Researcher: What surface does this minibinder cover on restriction endonuclease subunit S from Bacteroidaceae?

Target: MGKPNVRIAECLECTSSTLQESEVSEVGTYPVYGANGIVGYLDSYNTSDEAIIYIVKDGSGVGSVAYVKGRCSATGTLNILTAQKDYSLQFLYYLLKVFNYDPYKTGMAIPHIYFKDYGKTKIFCPSYNVQLLYARMLVAIDTKLLTEEKYLYRLNCQKQYLLRQMFI

Starting binder: MSSEKFREEIFKAFFKLAPLASGGDSPNEKIAKKLLDRFYEAYERVVNSDDEKKAIKDLKKVLKDILDFLEEVEEEEEEED

Co-folded model of the target and the binder:
């Protein structure tokens, strides 16, 4: 099938959190994610033991998505997305990462998106085995390019450190 | 161009190309299938190559060809309708 064939809500389950940033600590076993990434830690978690996608549902970063493995919590600024049976969460993460949320944004000063709205959008989703193939390829490219970026960043930090040590 | 922006361009191009490559046998769908094959080959070189700079350069070339093709497809759709 070369055309959009399933709704996002058929591929993903959305849950929400009531956890507030004021409830998190600077130390703990499991990370807590908010709109701008890790906002702290707790010794408990509010997600499944599996991987999740979280998406920022309001604010200036609305529509930003992340793929997270392991036990964690998400604050109330995020929707937590998990894959329905026979859908690859990893494949869907990359699709959502480039999905256009602008038609679903509401609120002029503080934009919001709702799963009940963007979840109705049809996307192209091939068979499960093809999703896995595509996910593997996309992960490999993403990981390789990110690793190269981290290496260049560390080289630059070492360069800046060495330049600062060269007092003459 | 930032690495995050470049990665997003790759993913956007892929998600526009893959549906066309999964369709029938029109001229554009045949071109899309060939481009997806080239993208897959470039991916394998990025993952497996000893020369990472060359492999990434080859991937960028495939991405450019994909983006040029997709632009032509969009222009054709606008002109025909």
């Amino acid at each position: 099938m070369g055309k959009p064939n399933v709704r996002i809500a058929e591929c993903l389950e959305c849950t929400s959190s009531t956890l507030q940033e004021s409830e998190v600590s600077e130390v703990g076993t499991y990370p807590v994610y908010g709109a701008n990434g890790i906002v702290g830690y707790l010794d408990s978690y509010n997600t499944s033991d599996e991987a999740i996608i979280y998406i920022v549902k309001d604010g200036s970063g609305v529509g930003s998505v992340a793929y997270v493995k392991g036990r964690c919590s998400a604050t109330g600024t995020l929707n937590i997305l998990t894959a329905q049976k026979d859908y690859s969460l990893q494949f869907l993460y990359y699709l959502l990462k480039v999905f256009n949320y602008d038609p679903y944004k509401t609120g002029m000063a503080i934009p919001h998106i709702y799963f009940k709205d963007y979840g109705k959008t049809k996307i192209f989703c091939p068979s499960y085995n093809v999703q896995l193939l595509y996910a593997r390829m996309l992960v490999a490219i993403d990981t390789k390019l990110l690793t190269e970026e981290k290496y260049l960043y560390r080289l630059n930090c070492q360069k800046q450190y060495l330049l600062r040590q060269m007092f003459i | 161009m930032s690495s995050e922006k470049f990665r997003e361009e790759i993913f956007k191009a892929f998600f526009k190309l893959a549906p066309l490559a999964s369709g029938g046998d029109s001229p554009n769908e045949k071109i899309a299938k060939k481009l997806l094959d080239r993208f897959y080959e470039a991916y394998e070189r990025v993952v497996n190559s000893d020369d990472e700079k060359k492999a990434i350069k080859d991937l960028k070339k495939v991405l450019k060809d994909i983006l040029d093709f997709l632009e032509e497809v969009e222009e054709e759709e606008e002109e025909e309708d």

Modeller: A largely helical, hydrophobic patch, running from F91 and Y94 across M137, L138 and I141 to L145, with charged K97, D142 and K144 alongside. All structures and outcomes here are computed, not measured. Positions refer to the binder, while names like Y94 are the target's unless I say otherwise. Each candidate is compared with the baseline, the best design so far.

Researcher: What does F to Y at position 11 do? The phenylalanine lies against Y94, K97, L138 and D142.

Modeller: Predicted binding is reduced. Tyrosine hydrogen-bonds to D142 and reaches V98 but leaves L138, suggesting that the new bond cannot repay a poorer hydrophobic fit.

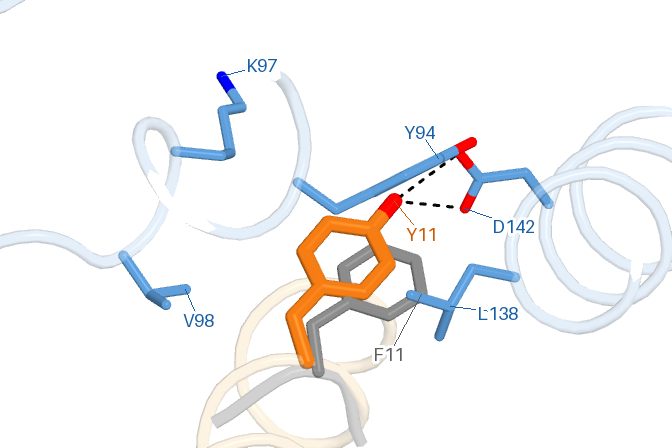
F to Y at position 11 near Y94, L138 and D142, with the old side chain gray, the new one orange and target residues blue. Here and below, any dashes link polar atoms that lie close in one sampled model; only those that persist from model to model count as bonds in the text.

Researcher: And F to Q at position 39, where the second helix meets M137 and I141?

Modeller: Predicted binding is essentially unchanged, and the baseline stays. Glutamine makes no lasting contact, but the binder's V46 and V47 settle against I141, which may compensate.

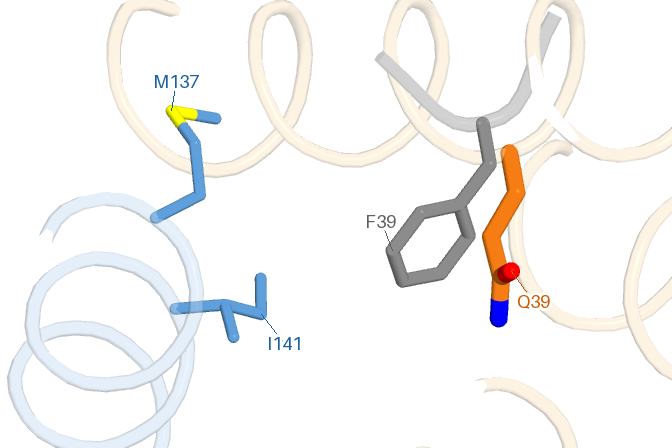
F to Q at position 39, with M137 and I141.

Researcher: Consider F to L at position 15, L to I at 20 and S to P at 22. The phenylalanine contacts F91, Y94, L95 and L138, the leucine grazes G2, and the serine meets F124.

Modeller: That ranks far lower, with no reliable placement on the target. A smaller anchor or a helix-disrupting proline could be responsible, but their effects cannot be separated.

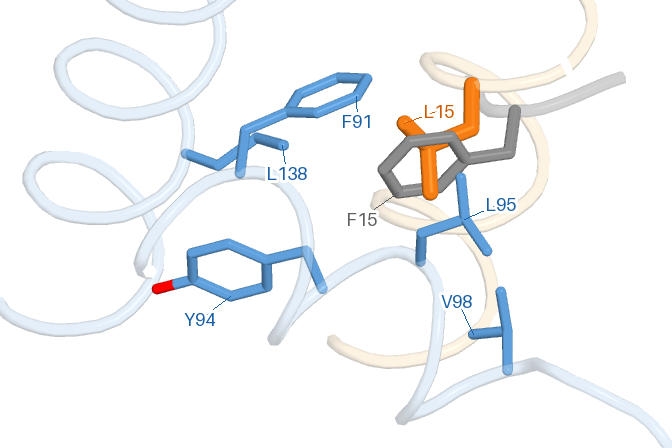
F to L at position 15, among F91, Y94, L95 and L138.

Researcher: What about R to F at position 7, Y to M at 43 and V to M at 47? Arginine touches L145 and forms salt bridges with D142 and E149. Tyrosine covers M137, A140 and I141, and valine meets A140.

Modeller: These are expected to hurt badly. The bound arrangement becomes uncertain, possibly because charge pairing and an aromatic contact disappear together.

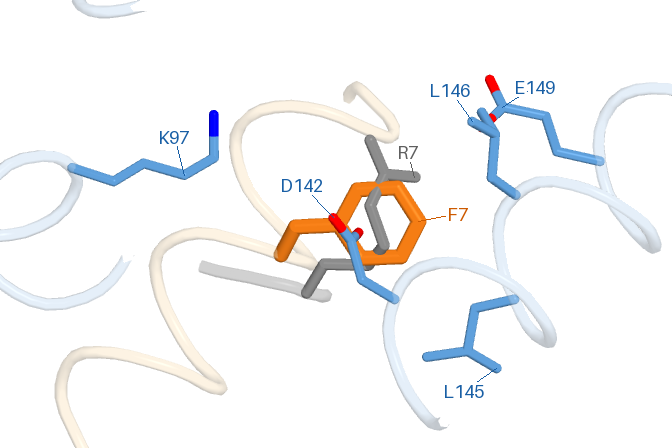
R to F at position 7 near D142, L145 and E149, with the candidate overlaid on the earlier pose.

Researcher: How does A to I at position 18 fare? Alanine only just reaches F124 and Y134.

Modeller: Predicted binding is improved, making this the baseline. Isoleucine nestles against F91, F124 and Y134, probably filling hydrophobic space that a methyl group leaves open.

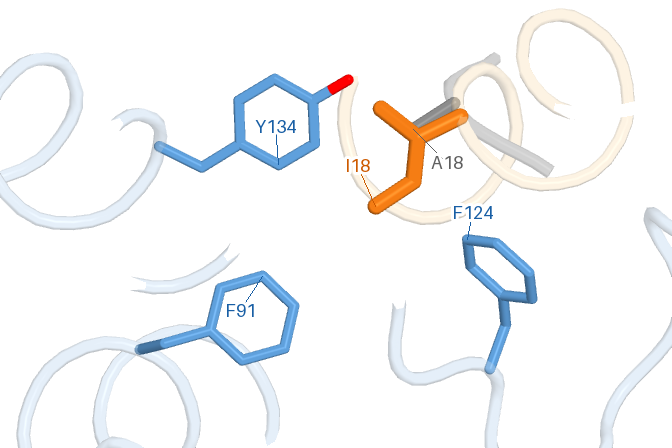
A to I at position 18, with F91, F124 and Y134.

Researcher: And F to T at position 11, replacing the ring against Y94, K97, L138 and D142?

Modeller: The candidate ranks lower. Threonine touches Y94 and V98 but, like tyrosine, loses L138. It seems too small and polar to fill the site.

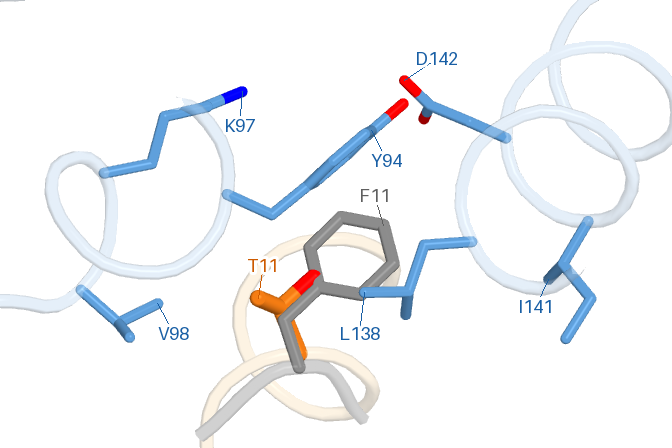
F to T at position 11, near Y94, V98 and L138.

Researcher: What of F to I at position 39, over M137 and I141?

Modeller: Predicted binding is sharply reduced. Isoleucine holds no stable contact, the binder's Y43 leaves M137, and new contacts form near the target's N terminus. Glutamine also removes the ring, without penalty, so the wider rearrangement may matter more than that loss.

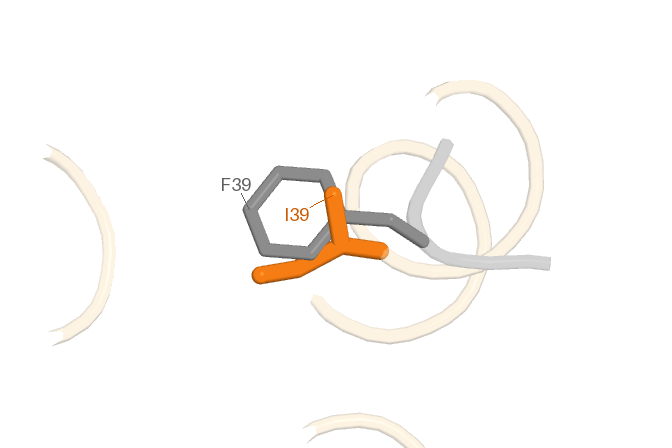
F to I at position 39, with the old binder overlaid on the new pose and no target residue near enough to draw.

Researcher: Take F to S at position 14, whose ring rests on Y134, M137 and L138.

Modeller: It ranks much lower. Serine merely brushes L138, so the replacement likely removes a central hydrophobic anchor.

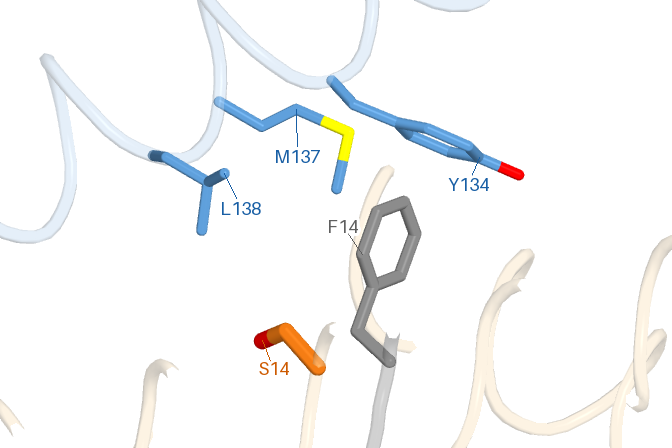
F to S at position 14, with Y134, M137 and L138.

Researcher: How about S to P at position 3, F to V at 11 and G to S at 23? Serine hydrogen-bonds to E149, phenylalanine spans Y94, K97, L138 and D142, and glycine skims G2.

Modeller: Together they are expected to hurt greatly. Proline touches E149 without the hydrogen bond, valine reaches only Y94 and V98, and the new serine grazes M1. Losing the ring plausibly contributes, though it is not isolated here.

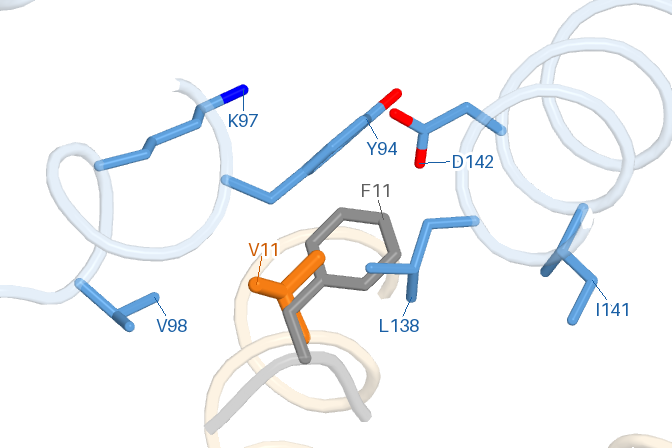
F to V at position 11, near Y94, V98 and L138.

Researcher: Suppose we have R to Y at position 7, F to I at 11 and K to E at 12. Arginine engages D142, L145 and E149, phenylalanine occupies its site by Y94 and L138, and lysine touches V98.

Modeller: Predicted binding is reduced. Tyrosine trades the salt bridges for I141, L145 and L146, isoleucine contacts Y94, V98 and L138, and glutamate keeps V98. Lost charge pairing may contribute, and retaining L138 does not rescue the combination.

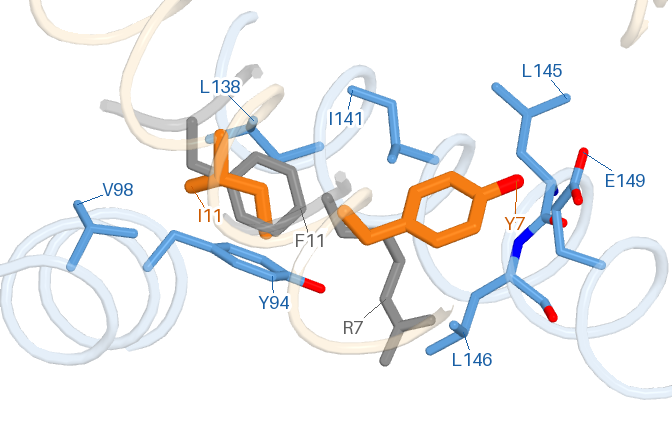
R to Y at position 7 and F to I at 11, near Y94, L138, L145 and L146.

Researcher: And L to F at position 20, which hardly reaches G2?

Modeller: Predicted binding is about unchanged, so leucine stays. Phenylalanine leans on M1, and the binder's E29 hydrogen-bonds to that residue's backbone. Contacts with a potentially mobile chain end may be worth little.

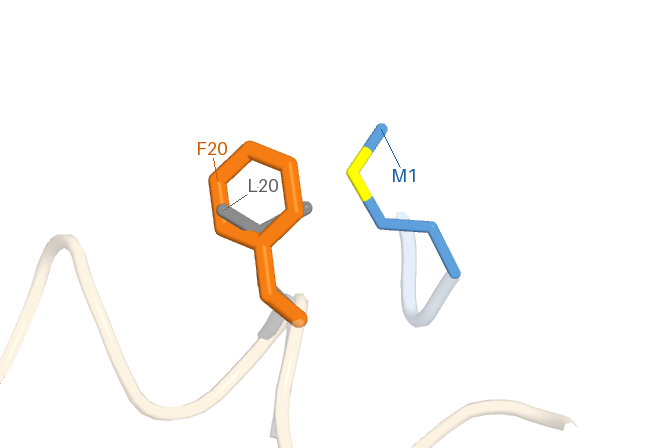
L to F at position 20, beside the target's M1.

Researcher: What happens with F to L at position 6, S to A at 22 and P to K at 27? Phenylalanine meets L145 and serine F124, while proline has no regular partner.

Modeller: This ranks far lower. Leucine loses L145, alanine keeps F124, and lysine finds no partner either. Weaker coverage of L145 is one possible cause within the combination.

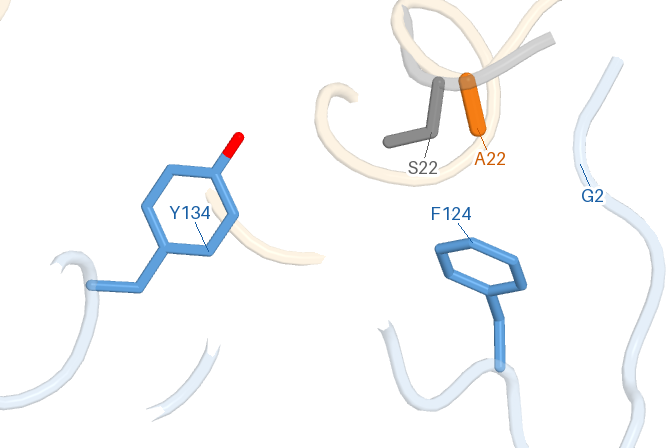
S to A at position 22, with G2, F124 and Y134.

Researcher: Consider F to K at position 39, V to E at 46 and V to Y at 47. The ring covers M137 and I141, and the valines touch K144 and A140, respectively.

Modeller: Predicted binding is greatly reduced. Lysine makes no lasting contact. Glutamate and tyrosine form backbone-mediated hydrogen bonds with K144, and tyrosine keeps A140. Meanwhile the binder's F14 loses Y134 and its I18 loses F91, so disturbed packing may outweigh the new bonds.

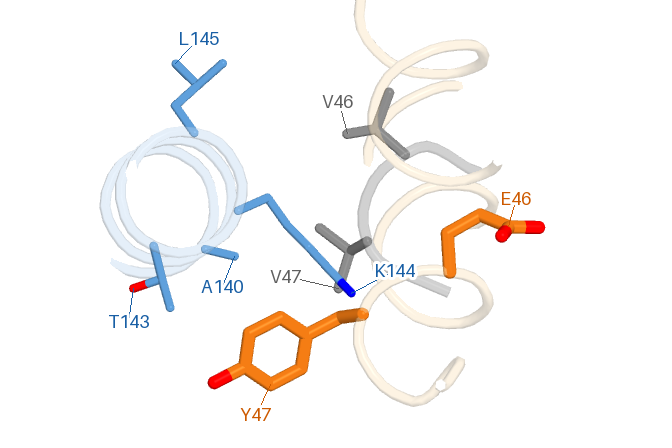
V to E at position 46 and V to Y at 47, near A140 and K144.

Researcher: And E to Y at position 4, E to K at 8 and F to Y at 39? Both glutamates brush K97, the latter also V98, and phenylalanine lies on M137 and I141.

Modeller: The combination ranks lower. Position 4 now grazes E149, position 8 grazes V98, and position 39 keeps its partners. These contacts offer no clear explanation.

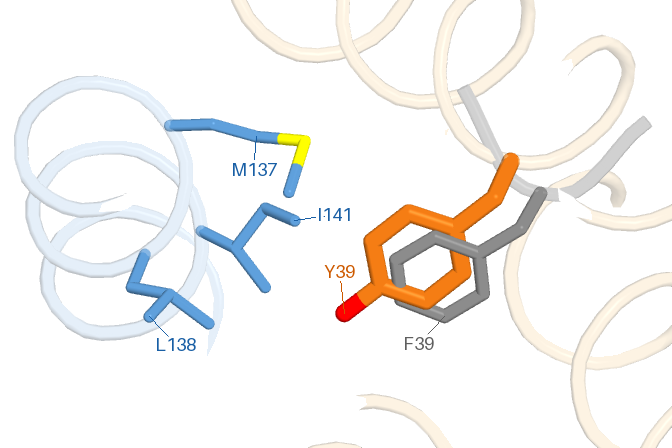
F to Y at position 39, with M137, L138 and I141.

Researcher: What about E to Y at position 8, G to S at 23 and V to I at 46? Glutamate lightly touches K97 and V98, glycine skims G2, and valine rests on K144.

Modeller: They are expected to help, and all enter the baseline. Tyrosine settles on V98, serine brushes M1 and G2, and isoleucine keeps K144. The binder's Y43 regains A140 as its V47 lets go. Better coverage of V98 is a plausible reason, but no single replacement can take the credit.

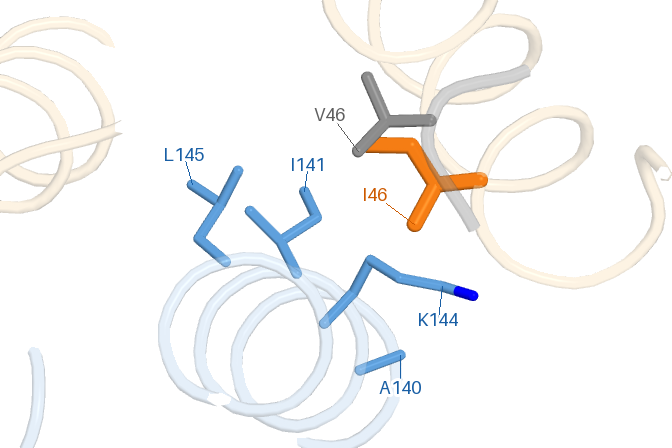
V to I at position 46, near I141, K144 and L145.

Researcher: How does P to R at position 19 fare, where proline sits against G2 and F124?

Modeller: It ranks lower. Arginine hydrogen-bonds to the G2 backbone and touches P4 and F124, but the binder's F14 loses M137 and its Y43 loses I141. Gains at the edge apparently cost central packing.

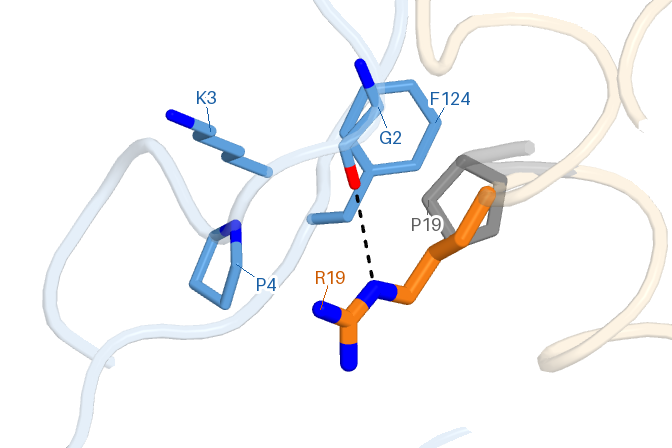
P to R at position 19, with G2, P4 and F124.

Researcher: Take Y to E at position 8, F to H at 11 and P to Y at 19. Tyrosine covers V98, phenylalanine spans Y94, K97, L138 and D142, and proline meets G2 and F124.

Modeller: Predicted binding is reduced. Glutamate forms a salt bridge with K97, histidine keeps Y94 and L138 and hydrogen-bonds to D142, and the new tyrosine scarcely reaches G2. The binder shifts, taking its F6 and R7 off L145, which the polar gains seemingly cannot offset.

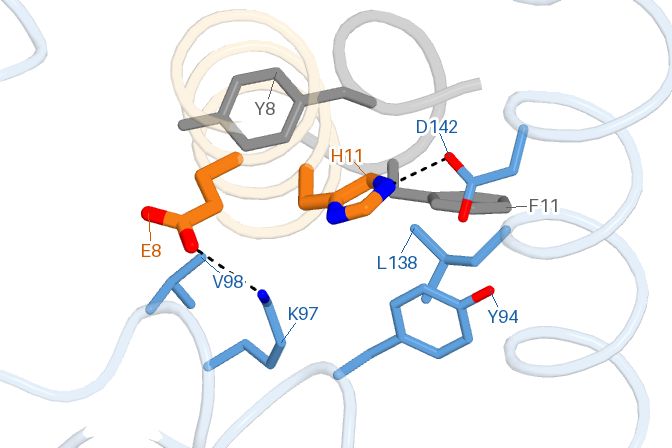
F to H at position 11 and Y to E at 8 near Y94, K97 and D142, with the old binder overlaid on the new pose.

Researcher: And M to Y at position 1, I to F at 10 and Y to L at 43? Methionine has no stable contact, isoleucine grazes I141 and L145, and tyrosine covers M137, A140 and I141.

Modeller: That ranks much lower. Position 1 stays free, phenylalanine meets I141, and leucine keeps the old tyrosine's partners, while the binder's I56 loses L145. Crowding is conceivable, but the contacts do not explain so large a drop.

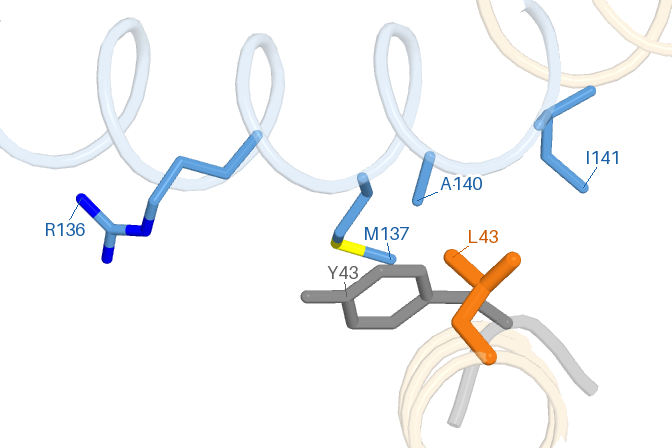
Y to L at position 43, near M137, A140 and I141.

Researcher: Which design is best overall?

Modeller: The one carrying A to I at position 18, E to Y at 8, G to S at 23 and V to I at 46. It ranks far higher than the start, with a confidently predicted interface.

Its sequence: MSSEKFRYEIFKAFFKLIPLASSGDSPNEKIAKKLLDRFYEAYERIVNSDDEKKAIKDLKKVLKDILDFLEEVEEEEEEED

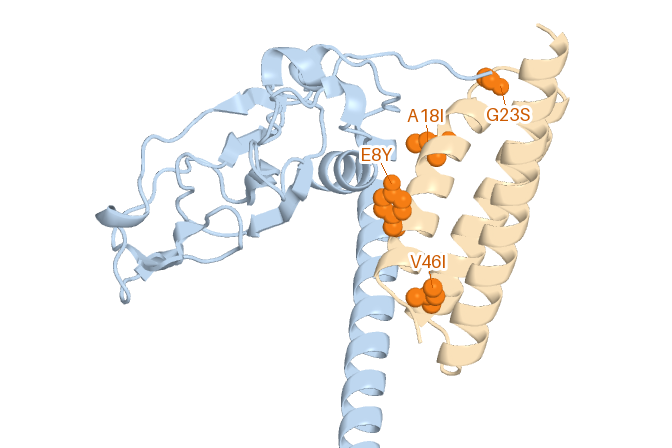
The final complex, with the target pale blue, the binder pale orange and side chains that differ from the start as orange spheres.

Researcher: So what does this target want from a binder?

Modeller: The predictions favor a hydrophobic face on the first helix. Single replacements support phenylalanine at positions 11 and 14, around L138, and isoleucine at 18, against F91, F124 and Y134. Proline is also preferred to arginine at 19.

Combined replacements suggest, less firmly, phenylalanine at positions 6 and 15, arginine at 7 to pair with D142, and tyrosine at 8 over V98. On the second helix they point to tyrosine at 43 and isoleucine at 46. Position 39 accepts phenylalanine or glutamine but fares badly with isoleucine, so hydrophobicity alone is a poor guide.

The predictions argue against shrinking the first helix's aromatic anchors, or giving up central packing for extra hydrogen bonds or contacts at the target's N terminus.